The starting design was a 125-residue nanobody directed at a thioredoxin family protein from a Chloroflexota bacterium. Every structure and binding outcome here was computed, and none was measured in an experiment.

Target: MRVELLWSAGCPHAREARALVDEVARALRLSPRVAEIAVEDEAAGRRLCFPGSPTIRVDGVDVEPGWEPCSDCTPRCRVYSTPAGLSGLPERGWVERALRSAAP

Starting nanobody: QVQLVESGGGVVQPGRSLRLSCAASGSDGYINAMGWYRQAPGKQRELVASILTGTGYTNYADSVKGRFTISRDNSKNTMYLQMNSLKPEDTAVYYCYADVLVDVDETAYELRDYWGQGTQVTVSS

Backbone model:
């Protein structure tokens, strides 16, 4: 499986998003390879269809259920709508479902 | 190493269409995204269109939205740019690119970009 962590320097939570991936992978006894991809300008954001920092993808698919493609894809800080409210991080359960579905 | 070969450039009248092709070869890693940049004389290189290989999601420069369509044929590992309603301001060298995830070690990938040689598109009467 391929895990991508897309992030922008001006936004918080990239380290926490990486820790979330690592923690969930450990709990599932998985050792995924991770690409940490810095998105630094508008062109990079458009090239990678970047909806904001941080973004976690498993096999190219965003972990957020019902994720919509960005229209602008400029580097920005991402806000997730979770059952507990607005957050700068995706839900643990979304990451778990994504990793579980990609696991052999 | 990934190699990219563009084709389909040429000279056309305004309002006409062209179809660019980019064939990718090699197996250096997983091609994560592909797309097109262009550079007109005296201007900076600009992104025209991109496509993610995993989802098929696309992005376009505002100046080409509604006129250009990027697509990919997975069976041939070939990407296309259909350019309709061409204008003189579309005149440029068009470069194919690919972003490739390359294994660094057992725990990491690195994203590397590869570029074609470019193909000339000229729109004039």
């Amino acid at each position: 499986m391929r895990v991508e962590l897309l992030w922008s320097a001006g936004c918080p939570h990239a380290r926490e998003a990486r820790a979330l991936v690592d923690e969930v992978a450990r709990a599932l006894r998985l050792s995924p390879r991770v690409a940490e991809i810095a998105v630094e300008d508008e062109a990079a954001g458009r090239r990678l269809c970047f909806p904001g920092s941080p973004t976690i993808r498993v096999d190219g698919v965003d972990v957020e259920p019902g994720w919509e493609p960005c229209s602008d894809c400029t580097p920005r800080c991402r806000v997730y709508s979770t059952p507990a409210g607005l957050s700068g991080l995706p839900e643990r359960g979304w990451v778990e479902r994504a990793l579980r579905s990609a696991a052999p | 190493q990934v190699q990219l070969v563009e084709s389909g450039g040429g000279v056309v009248q305004p309002g006409r269409s062209l179809r660019l092709s980019c064939a990718a070869s090699g197996s250096d890693g997983y091609i994560n995204a592909m797309g097109w940049y262009r550079q007109a004389p005296g201007k900076q290189r600009e992104l025209v269109a991109s496509i993610l290989t995993g989802t098929g999601y696309t992005n376009y420069a505002d100046s080409v939205k509604g006129r250009f369509t990027i697509s990919r044929d997975n069976s041939k590992n070939t990407m296309y740019l259909q350019m309709n309603s061409l204008k003189p301001e579309d005149t440029a060298v068009y470069y194919c690119y690919a972003d490739v995830l390359v294994d660094v070690d057992e725990t990491a990938y690195e994203l590397r970009d590869y570029w074609g040689q470019g193909t000339q598109v000229t729109v004039s009467s």

Numbering runs sequentially along each chain, and residues are the binder's unless marked as the target's.

The nanobody sat on both its loops and its framework. Y37, L47, S50 and Y97 gathered around target R47, and D99 formed a salt bridge to it. CDR3 ran along the target strand from R33 to I37, making backbone hydrogen bonds. In CDR2, L52 lay against target L48 and C49, and Y57 against target W67 and P69. Each mutant was compared with the reference, meaning the best design up to that point.

## Y109G in CDR3

The prediction placed Y109G level with the reference. The tyrosine had covered target R2, R33, V34 and A35 and hydrogen-bonded to the backbone of target M1. Glycine gave all that up, and E106 lost its bond to target R33, but the backbone pairing with target V34 survived. The ring was apparently dispensable, though the reference stayed unchanged.

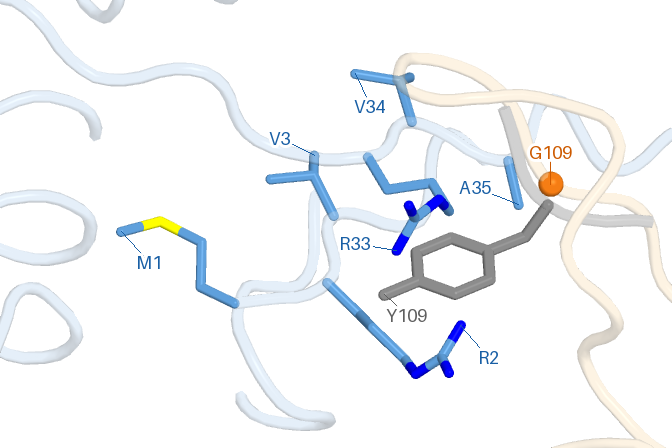
Y109G is shown near target R2, R33 and V34, with the old side chain gray, the new residue orange and the target blue. These views use one predicted model apiece and draw its polar contacts as dashes; a bond that most other predictions lack is treated as absent in the text.

## D113L in CDR3

Set against the reference, D113L showed superior predicted binding and was carried forward. The aspartate had only grazed target R47, whereas leucine packed against it. The benefit could have come from that contact or simply from removing the aspartate.

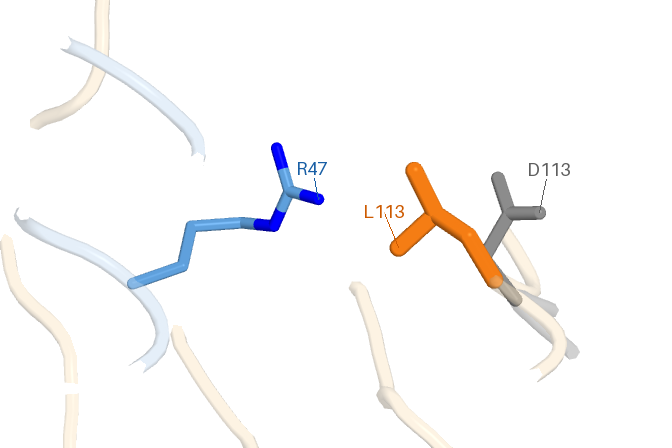
D113L is shown beside target R47.

## Y30F in CDR1

The computed outcome for Y30F was a wash, so tyrosine stayed. Removing the hydroxyl cost a hydrogen bond to target R2, while the ring still rested on that arginine. The bond seemed to be worth little.

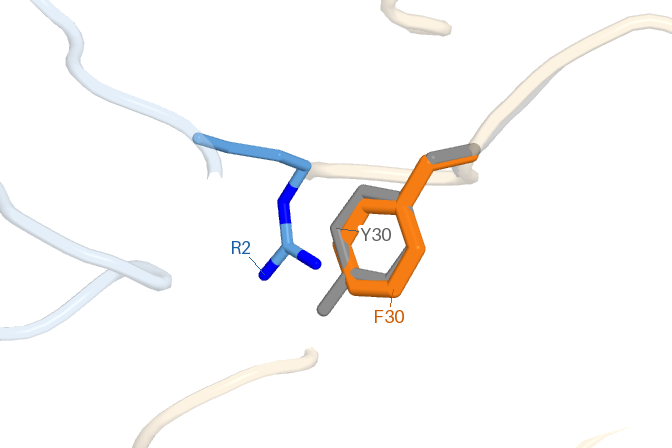
Y30F is shown with target R2.

## G54A+A108G in CDR2 and CDR3

According to the prediction, G54A+A108G bound better than the reference, and both replacements were kept. A54 reached target G60, where glycine had made no lasting contact. A108 had merely brushed target R33 and V34, but G108 made a backbone hydrogen bond to that arginine, perhaps through added flexibility. Either replacement could have supplied the gain.

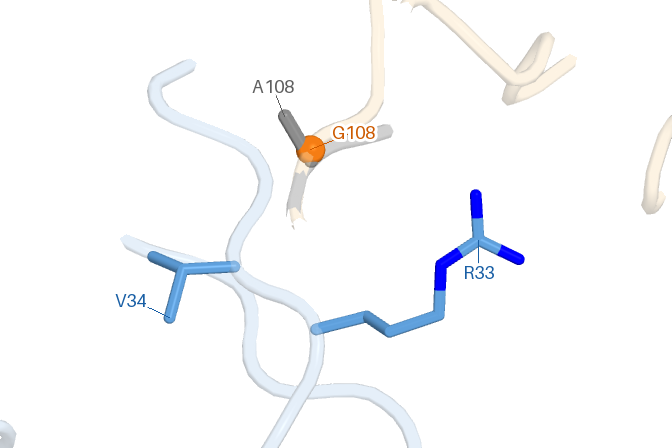
A108G is shown alongside target R33 and V34.

## Y57F+V102I in CDR2 and CDR3

Adding Y57F+V102I was expected to leave binding about the same, and neither was adopted. Phenylalanine lay against target W67 and P69 as tyrosine had, and position 102 had no consistent target contact before or after.

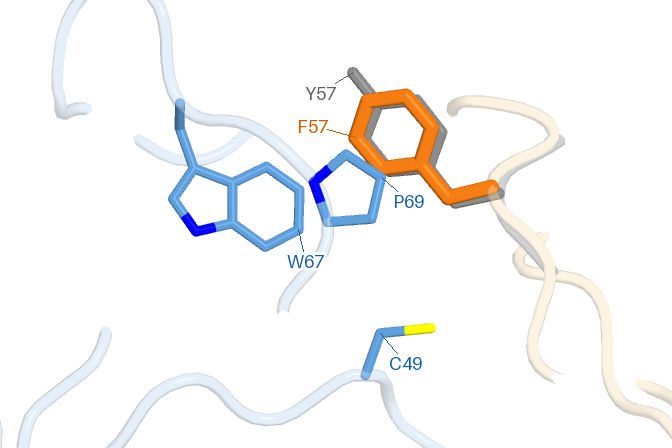
Y57F is shown with target C49, W67 and P69.

## N59E in CDR2

Against the reference, N59E lost on predicted affinity and was dropped. In this reference the asparagine only skimmed target R46, C49, C70 and C73. Glutamate packed against target R46 and formed a salt bridge with it, so the contacts did not explain the loss. Possibly, taking the charge out of water cost more than the pairing returned.

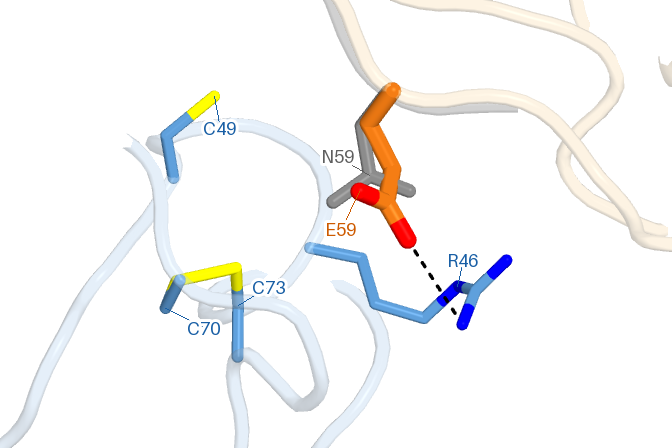
N59E is shown among target R46, C49, C70 and C73.

## Y57F alone

By itself, Y57F came out level with the reference in the prediction and was set aside. Either ring met target W67 and P69, suggesting that this tryptophan and proline patch had little use for the hydroxyl.

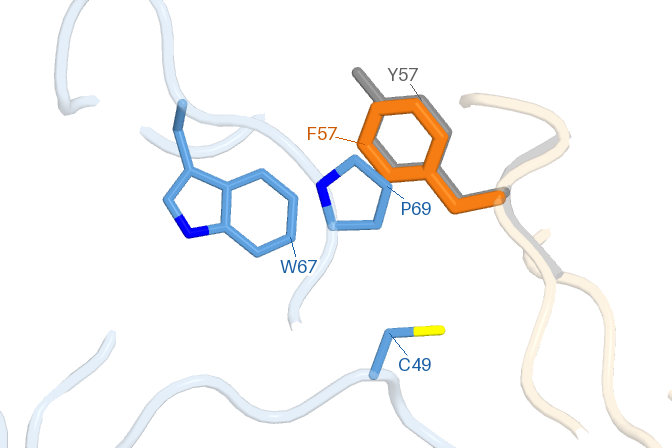
Y57F is shown next to target C49, W67 and P69.

## A33G in CDR1

When A33G was compared with the reference, its modelled binding was superior, and it became the new reference. Alanine had been at the very edge of target R47, and glycine made no stable contact. Removing the methyl may have let neighbours settle, but the contacts offered no explanation.

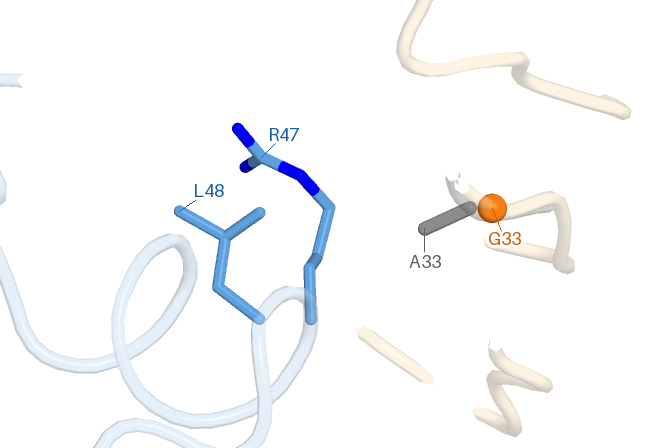
A33G is shown near target R47 and L48.

## T107P in CDR3

For T107P, the predicted result was a draw, and threonine remained. By now it touched target P32, R33 and V34 only lightly, so there was probably little to lose when proline made no regular contact.

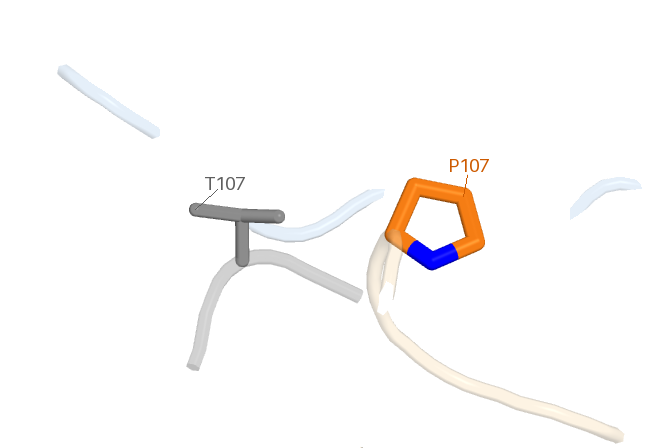
T107P is shown with the old binder laid onto the new pose and no target residue close enough to draw.

## D99L+G108L in CDR3

The prediction had D99L+G108L binding far worse than the reference, and the pair was discarded. The mutant could not be placed reliably on the target, so its contacts were unknown. Beforehand, D99 had formed a salt bridge with target R47, while G108 only brushed target R33 and V34. Losing the charge was a plausible cause, though this mutant could not separate the two replacements.

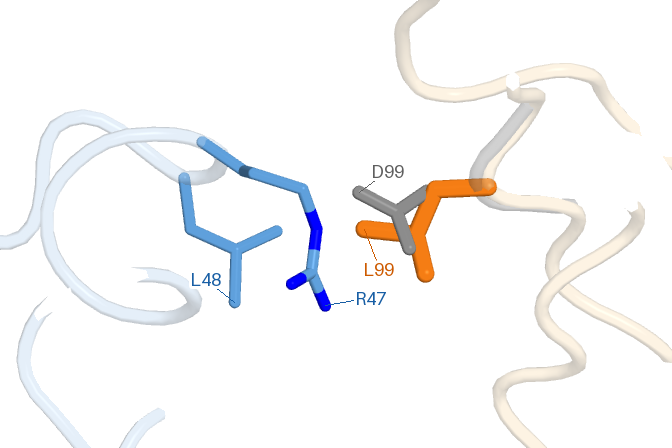
D99L is shown by target R47 and L48, with the mutant laid onto the earlier design's pose.

## Y30F+L111V in CDR1 and CDR3

Introducing Y30F+L111V was expected to make binding much weaker, so the reference stood. F30 again kept its packing against target R2 without the hydrogen bond. L111 had spanned target I37 and L48, but the shorter valine reached only the isoleucine. Since Y30F alone had been neutral earlier, the lost hydrophobic reach was the likelier cause.

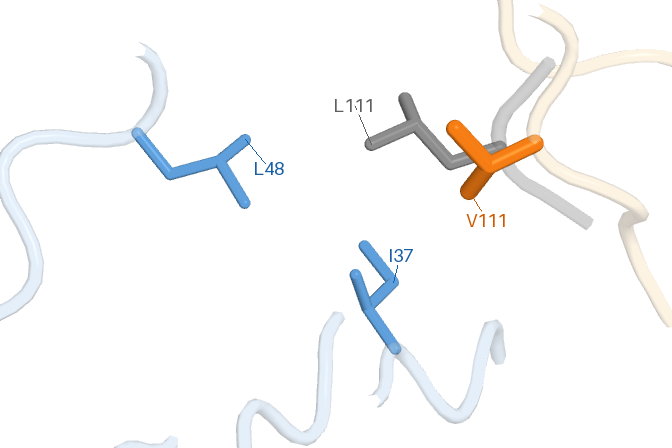
L111V is shown with target I37 and L48.

## Y97Q+D99N in CDR3

Y97Q+D99N lost heavily to the reference on computed affinity and was not kept. Glutamine scarcely met target R47 where the ring had packed, and asparagine touched it without a salt bridge. Y37 and L47 also stopped packing against that arginine, and L111 lost target L48. The whole pocket seemed to loosen, though neither replacement could be blamed alone.

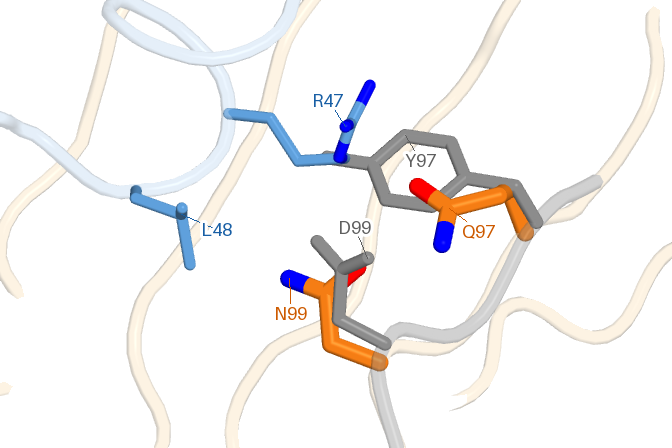
Y97Q+D99N is shown around target R47 and L48.

## Y109A+L113G in CDR3

The calculation put Y109A+L113G above the reference, and both replacements went forward. Alanine kept the tyrosine's packing against target R33 and A35 but lost target R2, and traded hydrogen bonds to the target backbone at V3 and R33 for backbone pairing with target V34. G113 let go of target R47.

Elsewhere, Y97 gained a hydrogen bond to target R47, L101 reached target R2, and the E106 backbone bonded to target R33. Smaller side chains may have let CDR3 seat better, with the share of each unknown. The leucine contact at 113 had evidently not been essential.

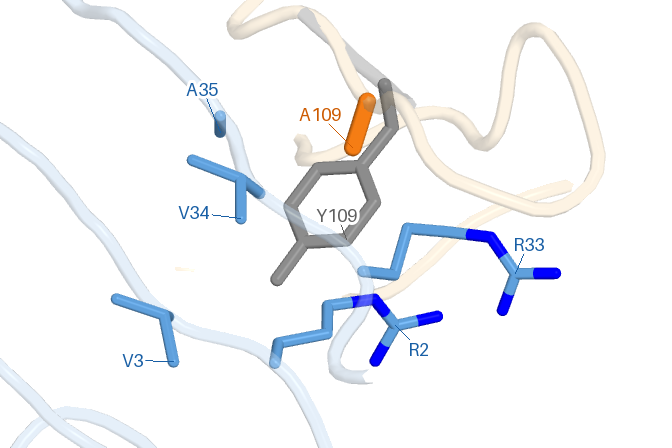
Y109A is shown with target R2, V3, R33, V34 and A35.

## G108L alone

Set beside the reference, G108L was indistinguishable in predicted binding, and glycine stayed. Both residues only grazed target R33 and V34, although E106 lost its bond to target R33 and A109 its packing against target R33 and A35. This tolerance, albeit in a newer reference, pointed to D99L as the main problem in D99L+G108L.

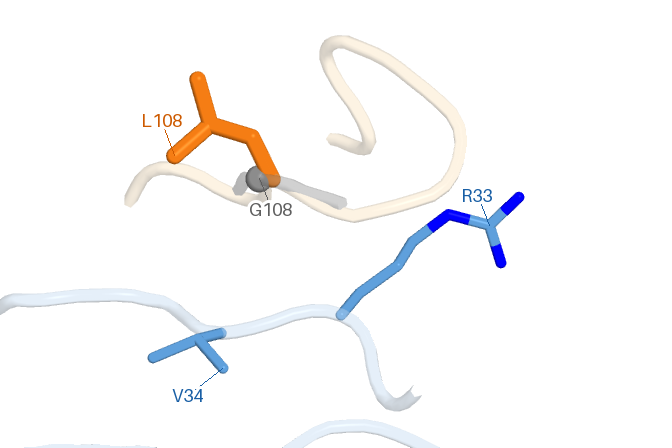
G108L is shown beside target R33 and V34.

## S50T in CDR2

The modelled outcome for S50T was a loss, so serine was retained. Threonine still met target R47, but Y37 and L47 no longer packed against that arginine, and A109 lost target R33. The extra methyl probably crowded a closely fitted pocket.

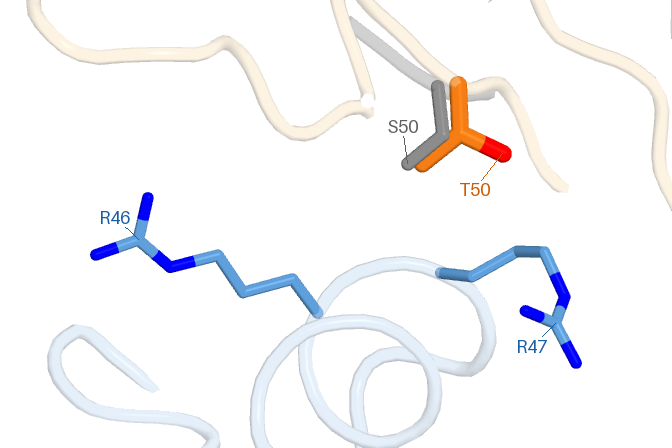
S50T is shown next to target R46 and R47.

## D99E+T107F in CDR3

By the prediction, D99E+T107F bound worse than the reference, and it was left behind. Glutamate kept the salt bridge to target R47 and added packing, F107 kept the backbone pairing with target V34, and N32 gained a hydrogen bond to target E4. However, Y97 lost its bond to target R47, L47 lost target R46, and L111 lost target L48. The longer acid may have displaced its neighbours, but the phenylalanine could also have contributed.

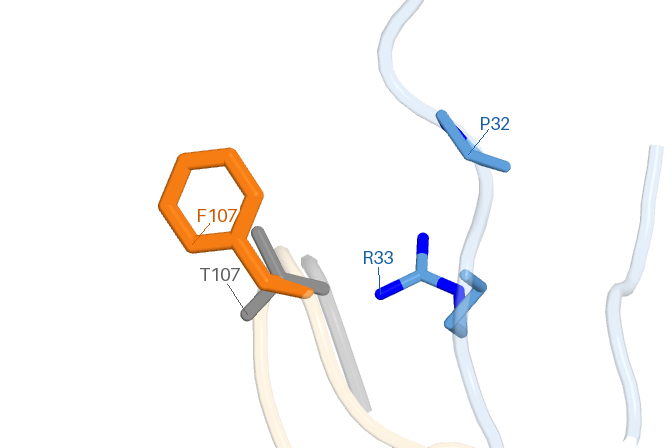
T107F is shown near target P32 and R33.

## S50W+L52W in CDR2

Adding S50W+L52W was predicted to weaken binding greatly, and neither was kept. W50 still packed against target R47 and added a hydrogen bond to its backbone, while W52 held target C49 but lost target L48. Y57 exchanged target W67 for target C49, and Y97 and E106 lost their bonds to target R47 and R33, respectively. Together, the two large rings were probably more than this surface could accommodate.

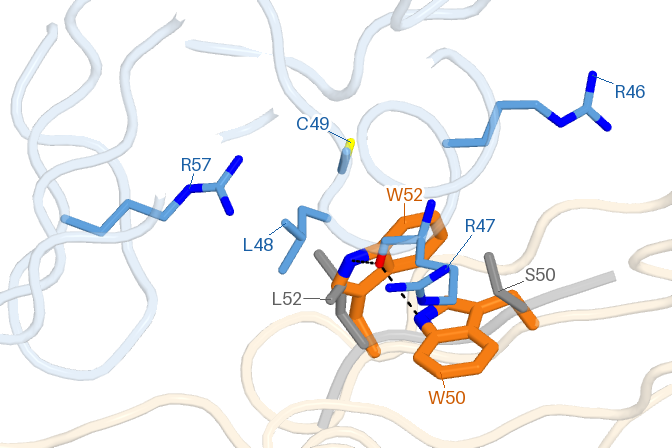
S50W+L52W is shown with target R46, R47, L48, C49 and R57.

## The final design and what the target wanted

The best design carried A33G+G54A+A108G+Y109A+D113G relative to the start, and its predicted binding was far better, with a confidently modelled interface.

Final nanobody: QVQLVESGGGVVQPGRSLRLSCAASGSDGYINGMGWYRQAPGKQRELVASILTATGYTNYADSVKGRFTISRDNSKNTMYLQMNSLKPEDTAVYYCYADVLVDVDETGAELRGYWGQGTQVTVSS

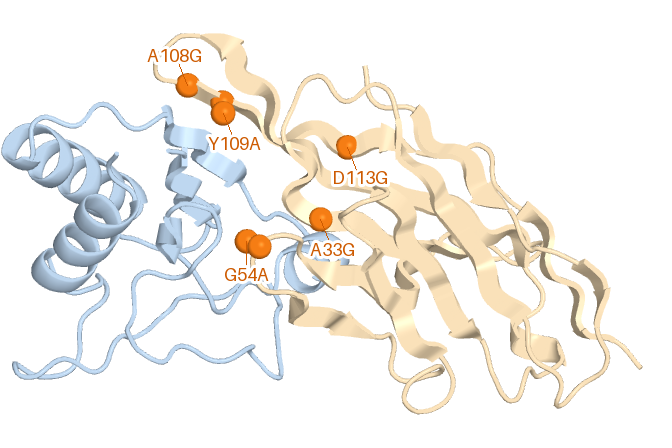
The whole final complex is shown with the target pale blue, the binder pale orange and the side chains that differ from the start as orange spheres.

Above all, the predictions favored a close fit around target R47: aspartate at 99 for the salt bridge, tyrosines at 37 and 97, leucine at 47 and a small serine at 50. Beside it, they favored leucines at 52 and 111 to cover target I37, L48 and C49. Either tyrosine or phenylalanine served at 30 and 57. Along the target strand, backbone hydrogen bonds from 105, 106, 107 and 109 held CDR3 with no need for a large ring at 109, while D103 paired with target R2 and R33.

The favored design had glycine or alanine at 33, 54, 108, 109 and 113, although most of these arrived in pairs. The changes to avoid were added bulk at 50 and glutamate at 59 and, judging from paired replacements, loss of the charge at 99 or a shorter side chain at 111. An extra salt bridge or hydrogen bond was no guarantee of better predicted binding, and keeping the pocket around target R47 intact appeared to matter more.